# Substitutions in a minibinder against a MarR family regulator

The target is a MarR family transcriptional regulator from Mucilaginibacter.

Target sequence: MIAKDLRRLSKLYVKVLALHLPPPHTEYMAEAMLFISGSAGCMKQRQLVDFMEVDRRSLMPMLKELLDIGYLLATEDPECRNEYLFSLAENGKKVMPQIHEAVSAAEKIIEEKLGESRLSLFKKEMVQIEVSLKSKLLGYEFKKP

Starting binder sequence: SLSVEELEALMNRFIEEFEPRPEEEREAVFERIRERYSERLSPPQADFLEEIYFRLLEVFRSQ

Predicted structure:
């Protein structure tokens, strides 16, 4: 059952990543910062909810913690009231090299197993699978009574 | 808005156009596709295209 395999791999990867992350970072906090860092300097709250595939109730306390410790900045979205744009604060930018190093260390384990060519293909295929799954999910949400 | 099949086909074409491009051209690929489909994508579908863009930037960055 592929769903069990995906769940096991995700849990194992998170444990490996956590070994390399400086406390008190969680995998979810690091993931949020990586998404925001990769955007053109900011990311909408709605985009983070979608990217991380977590509900808003779970995400907002995490974002608040990152704001409180000074890793993120939030500004009001000029196009939507009560919607926020998130960006990395200076202290968040300073910790990003440690987050990138942790990601690299975890990825090296996979690269040593698969090799560079197979890992590149695996990453691309994972995005293609995401496309298929999320396209269908968006179709189901559109058809709600 | 696009059907499920049309949306998936669009996303797969985007991945194929994005992958061979050098880093400096990748935003232009995204902007061209976003502009081309701006009248056909619902707001959730447009958000999805942007999500995949940021995912591809991460996946195809070696840094």
């Amino acid at each position: 059952m592929i769903a069990k395999d995906l769940r096991r791999l995700s849990k194992l990867y998170v444990k490996v990543l956590a070994l390399h992350l400086p406390p008190p970072h969680t995998e979810y906090m690091a993931e949020a910062m990586l998404f925001i860092s990769g955007s053109a300097g900011c990311m909408k709250q709605r985009q983070l909810v979608d990217f991380m595939e977590v509900d808003r109730r779970s995400l907002m306390p995490m974002l608040k913690e990152l704001l409180d410790i000074g890793y993120l900045l939030a500004t009001e979205d000029p196009e939507c009231r009560n919607e926020y744009l998130f960006s990395l604060a200076e202290n968040g930018k300073k910790v990003m090299p440690q987050i990138h190093e942790a990601v690299s260390a975890a990825e090296k384990i996979i690269e040593e197993k698969l090799g560079e060519s197979r890992l590149s293909l695996f990453k691309k295929e994972m995005v293609q699978i995401e496309v298929s799954l999320k396209s269908k999910l968006l179709g189901y949400e559109f058809k709600k009574p | 808005s696009l059907s499920v099949e049309e949306l998936e086909a669009l996303m797969n074409r985007f991945i194929e156009e994005f992958e061979p491009r050098p880093e400096e051209e990748r935003e232009a690929v995204f902007e061209r596709i976003r502009e081309r489909y701006s009248e056909r994508l619902s707001p959730p579908q447009a958000d999805f295209l942007e999500e995949i863009y940021f995912r591809l930037l991460e996946v195809f960055r070696s840094q």

All structures and binding changes described here are computational predictions, not experimental observations.

## Step 1: E8I/F48D

E8I/F48D is predicted to be strongly deleterious. In the template, the best design so far, binder E8 hydrogen-bonds to target S132, while F48 rests against target V131, K134, S135 and L138. The variant cannot be placed reliably on the target. A charge on that partly hydrophobic patch is a plausible cause, though the two substitutions are not separated.

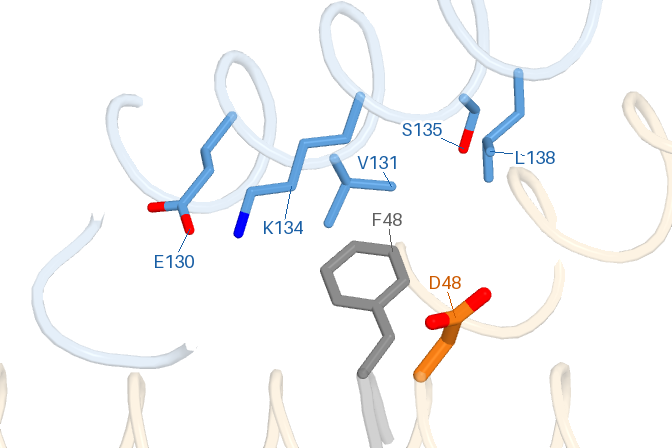
F48D near target V131, K134, S135 and L138, with the old side chain gray, the new one orange and target residues blue. Here and below, any dashes link polar atoms that lie close in one sampled model; some don't hold up in repeat predictions, and the text doesn't count them.

## Step 2: S1P/S3R

S1P/S3R is predicted to be neutral, so the template stands. Neither of these N-terminal loop positions holds a lasting contact with the target before or after, which probably explains the tolerance.

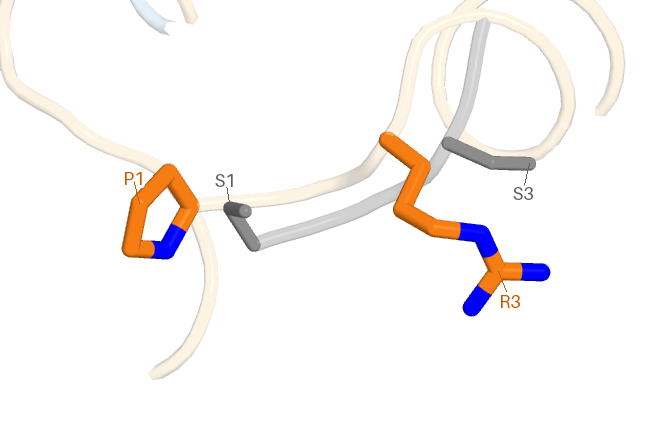
S1P/S3R, with no target residue near enough to show.

## Step 3: S1P/E51Q

S1P/E51Q leaves predicted binding essentially unchanged and is not kept. On helix 3, binder Q51 still lies against target F51 and replaces the salt bridge to target K134 with a hydrogen bond. An uncharged polar group appears sufficient here.

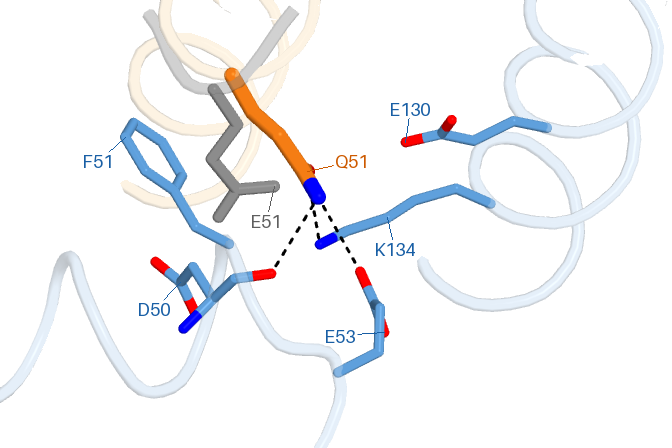
E51Q beside target F51, E130 and K134.

## Step 4: S3R/E51Q

The predicted effect of S3R/E51Q is also neutral. Binder Q51 now hydrogen-bonds to target E130 as well as K134, and R3 finds no steady partner. Every pairing of S1P, S3R and E51Q is neutral, suggesting that each matters little. None is carried forward.

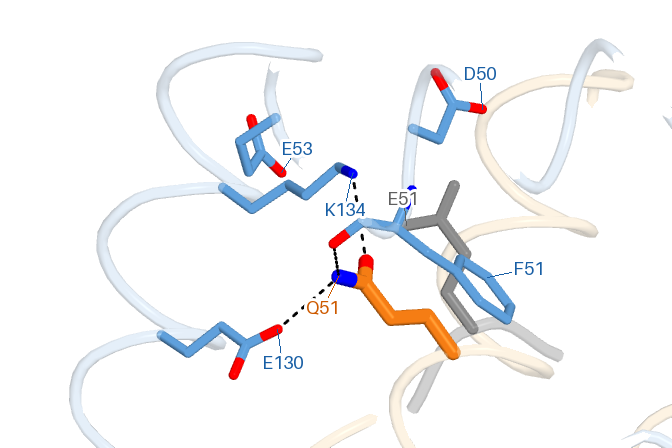
E51Q with target D50, F51, E130 and K134.

## Step 5: L7W/F54V

L7W/F54V gives a poorer predicted binder and is dropped. On helix 1, W7 extends the leucine's contact with target S135 to K134 and L138, but binder F48 loses S135. On helix 3, V54 keeps target F51 and gives up G38 and S39. Valine may be too small for this site, or tryptophan may crowd its neighbours.

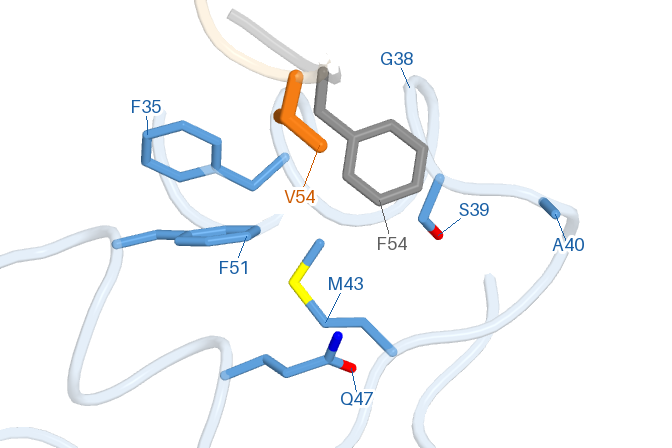
F54V facing target G38, S39 and F51.

## Step 6: V4Y/I15V

V4Y/I15V is predicted to be highly deleterious and is discarded. On helix 1, Y4 retains target K136 but loses S135. The shorter V15 no longer reaches target Q128 and only grazes V127 and V131. Extra bulk at one site and too little at the other could both loosen this helix.

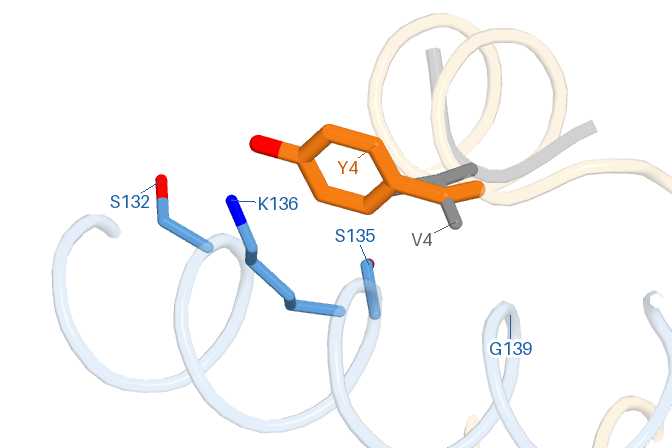
V4Y near target S135 and K136.

## Step 7: F48W/Q63H

F48W/Q63H is a poorer predicted binder, leaving the template in place. W48 meets the same target residues as phenylalanine, and terminal position 63 stays unengaged. However, binder V4, L7 and E8 lose their contacts with target K136, S135 and S132, respectively, with V4 and E8 finding other partners. The larger ring may displace helix 1.

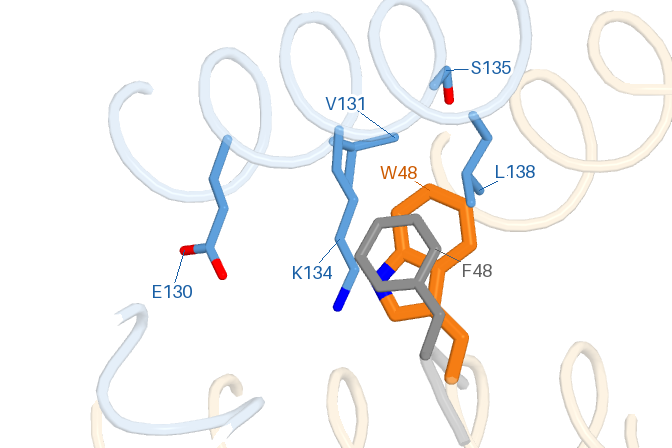
F48W against target V131, K134, S135 and L138.

## Step 8: L7H/E58L

L7H/E58L is predicted to be deleterious and is not retained. H7 only brushes target S135 and L138, and binder F48 loses S135. L58 settles against target L34 and F35, where glutamate made little contact. That pairing looks chemically suitable, so the more polar residue at position 7 is the likelier liability.

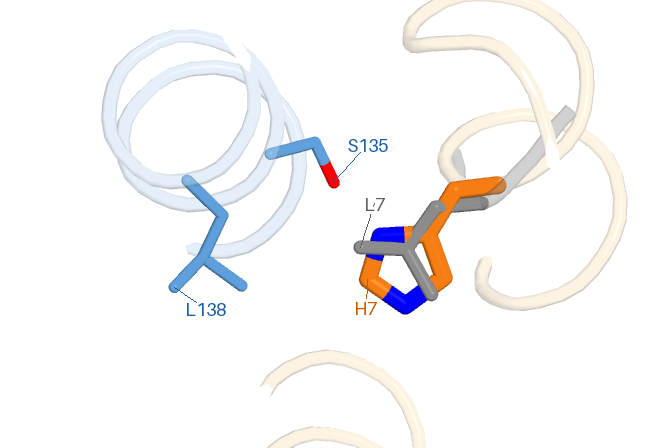
L7H next to target S135 and L138.

## Step 9: E8W/Q63L

With E8W/Q63L, predicted binding is poorer, and the template is unchanged. W8 preserves both the hydrogen bond and the packing with target S132, while L63 has no stable partner. Binder D47 loses its salt bridge to target R46, but the local contacts do not explain the result.

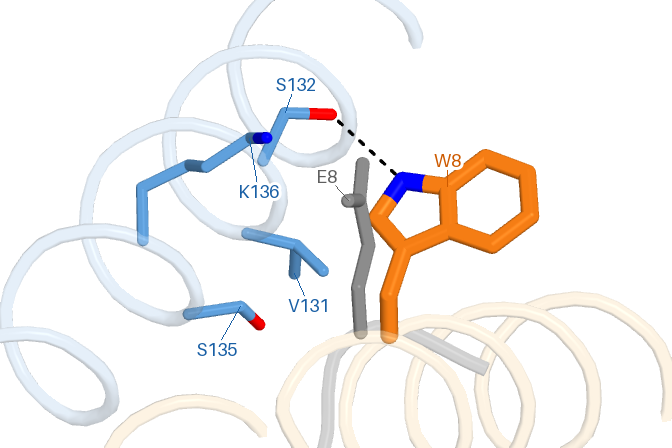
E8W beside target S132, S135 and K136.

## Step 10: P44F/F60H

P44F/F60H is predicted to be deleterious and is set aside. At the start of helix 3, F44 skims the target much as proline does. Near the other end, H60 loses the phenylalanine's contact with target K124, and the bridge from binder D47 to target R46 also disappears. Either loss could contribute.

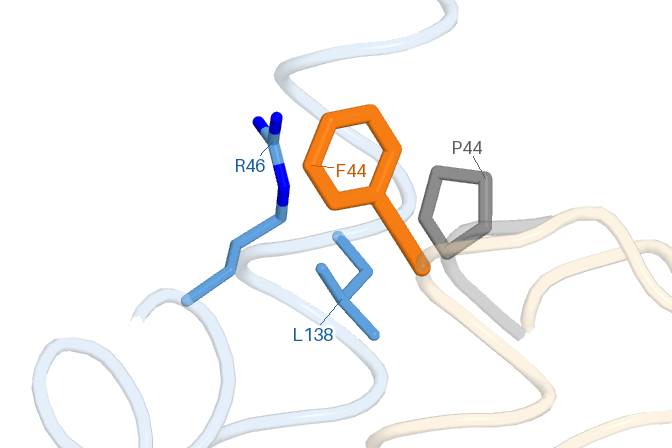
P44F near target R46 and L138.

## Step 11: E8S/F54I

E8S/F54I is predicted to be beneficial and becomes the template. I54 keeps target G38, S39 and F51 and adds F35, suggesting that isoleucine fills this site better than either phenylalanine or the smaller valine. S8 gives up the hydrogen bond to target S132 and lightly touches V131 and S135, while binder D47 gains a hydrogen bond to target Q47. Either substitution could account for the gain.

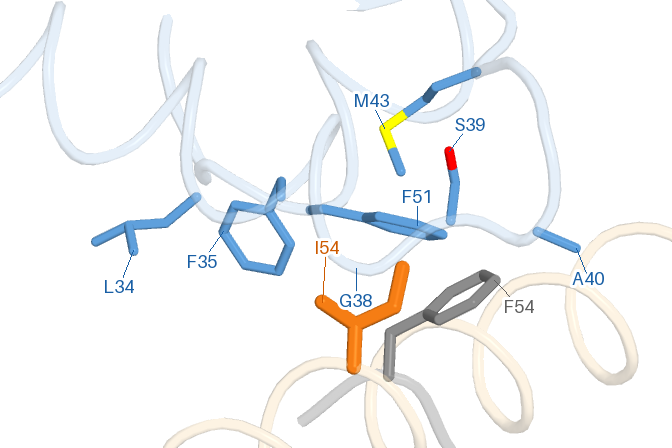
F54I among target F35, G38, S39 and F51.

## Step 12: V4A/E50L

V4A/E50L yields a better predicted binder and is carried forward. A4 makes only light contact where valine pressed on target S135 and K136. Nearby, binder L7 gains target L138, and the S8 backbone hydrogen-bonds to S135, as if helix 1 can now sit closer. L50 forfeits a hydrogen bond to target Q47 but stays against target F51, whose ring plausibly suits a nonpolar partner. Their separate contributions are unknown.

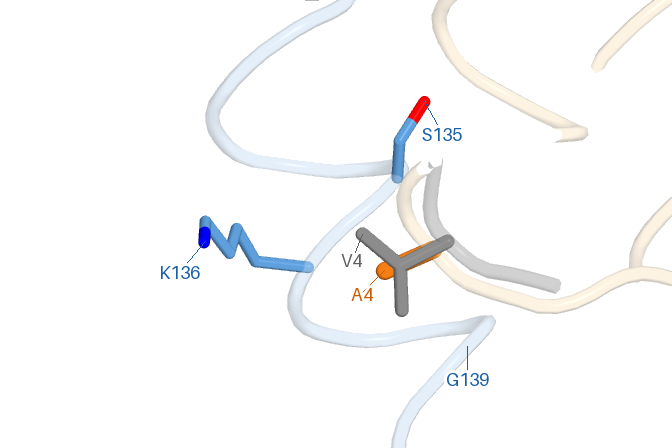
V4A near target S135, K136 and G139.

## Step 13: E27R/R55K

E27R/R55K is predicted to be beneficial, and the template takes both substitutions. On helix 3, K55 keeps the arginine's contact with target F35 and its salt bridge to E130. Both K55 and binder F48 now also pack against E130. On helix 2, R27 just reaches target A40, whereas glutamate had no lasting contact. A snugger fit around E130 may help, although the charge reversal at position 27 could matter too.

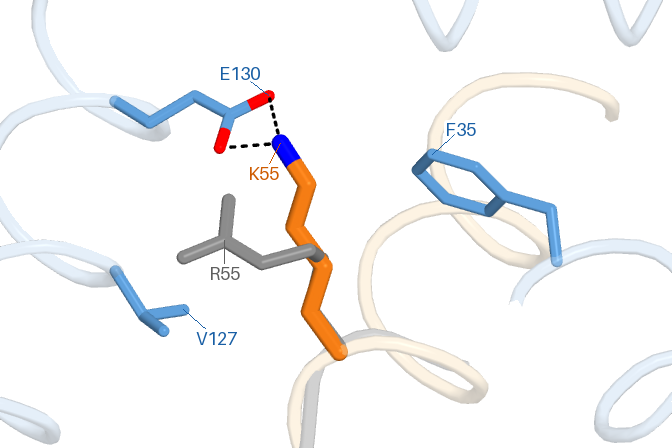
R55K with target F35, V127 and E130.

## Step 14: L50T/L57A

L50T/L57A is a poorer predicted binder than the new template and is dropped. T50 still touches target F51, but A57 cannot reach target G38 as leucine does. Both substitutions remove hydrophobic surface from helix 3, a likely cost. The hydrogen bond from the binder A4 backbone to target E141 is also lost.

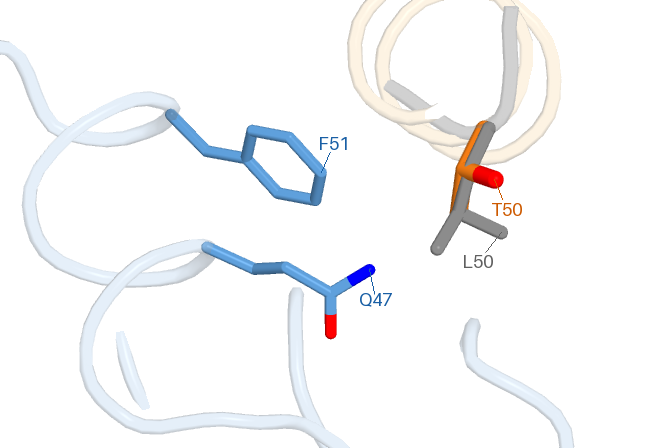
L50T beside target Q47 and F51.

## Step 15: A4L/P44L

A4L/P44L is predicted to be deleterious and is not kept. L4 packs against target S135 and K136, and L44 against L138. In exchange, position 4 loses its backbone hydrogen bond to target E141, binder L2 and S3 release Y140, and binder Q45 loses its hydrogen bond to the L138 backbone. The added bulk seems to push away the target's C-terminal segment.

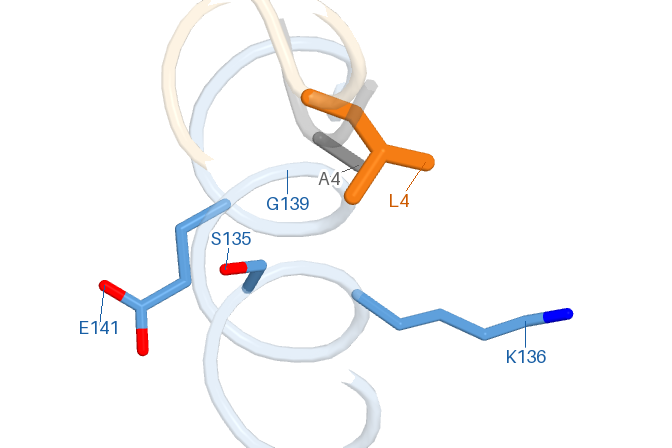
A4L near target S135, K136 and E141.

## Step 16: E6K/I15L

For E6K/I15L the prediction is neutral, and the template stays. On helix 1, K6 loses a marginal contact with target Y140, while L15 lies more firmly against target K124 and Q128 than isoleucine does. The added contact brings no net predicted gain.

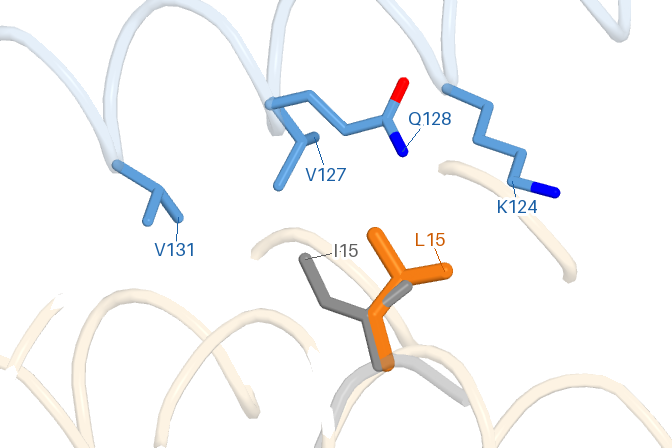
I15L facing target K124, V127, Q128 and V131.

## Step 17: L7E/R61K

L7E/R61K is predicted to be severely deleterious and is discarded. In the C-terminal loop, K61 preserves the contact with target H100. E7 hydrogen-bonds to target S135 but loses the leucine's packing on S135 and L138, and binder residues 2 to 4 detach from target Y140 and E141. A charge beside hydrophobic L138 is the likelier cause.

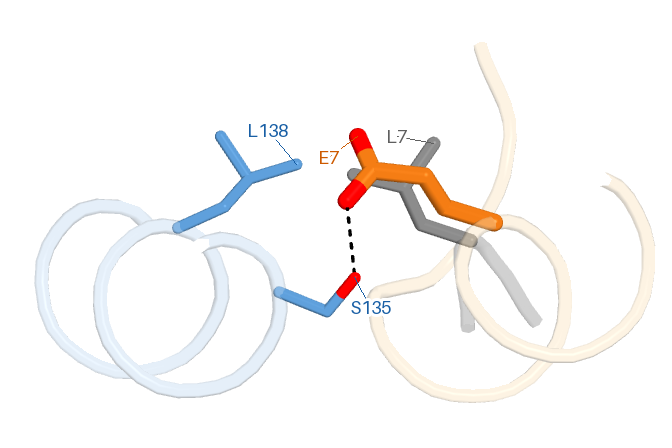
L7E next to target S135 and L138.

## The best design and what the target favors

The best design comes from step 13. It carries V4A/E8S/E27R/E50L/F54I/R55K and is a far better predicted binder than the start, with a confidently modelled interface.

Final binder sequence: SLSAEELSALMNRFIEEFEPRPEEERRAVFERIRERYSERLSPPQADFLLEIYIKLLEVFRSQ

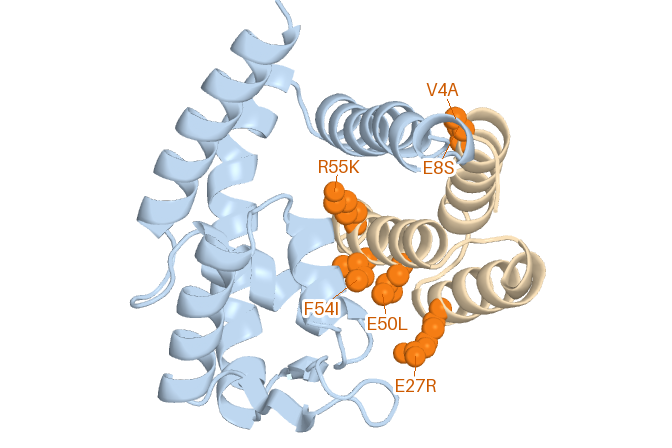
The final complex, with the target pale blue, the binder pale orange and side chains that differ from the start as orange spheres.

Because substitutions come in pairs, preferences at single positions are inferences. The predictions favor a hydrophobic core of binder L7, M11, F48 and I52 along the target helix spanning V127 to L138. They also favor medium-sized aliphatic residues, binder L50, I54 and L57, against target F35, G38, S39 and F51.

Small side chains at binder positions 4 and 8 accompany backbone hydrogen bonds to target E141 and S135, with binder L2 pairing with the Y140 backbone. Around the core, binder K55 complements target E130, and binder E19 complements K124. Position 51 accepts glutamate or glutamine opposite target K134.

The predictions disfavor acidic residues or tryptophan at binder positions 7 and 48, histidine at 7, added bulk at 4, and trimming the hydrophobic side chains at 15, 50 and 57 or reducing 54 to valine. Extra contacts alone do not ensure better predicted binding, particularly when they come at the expense of neighbouring backbone hydrogen bonds.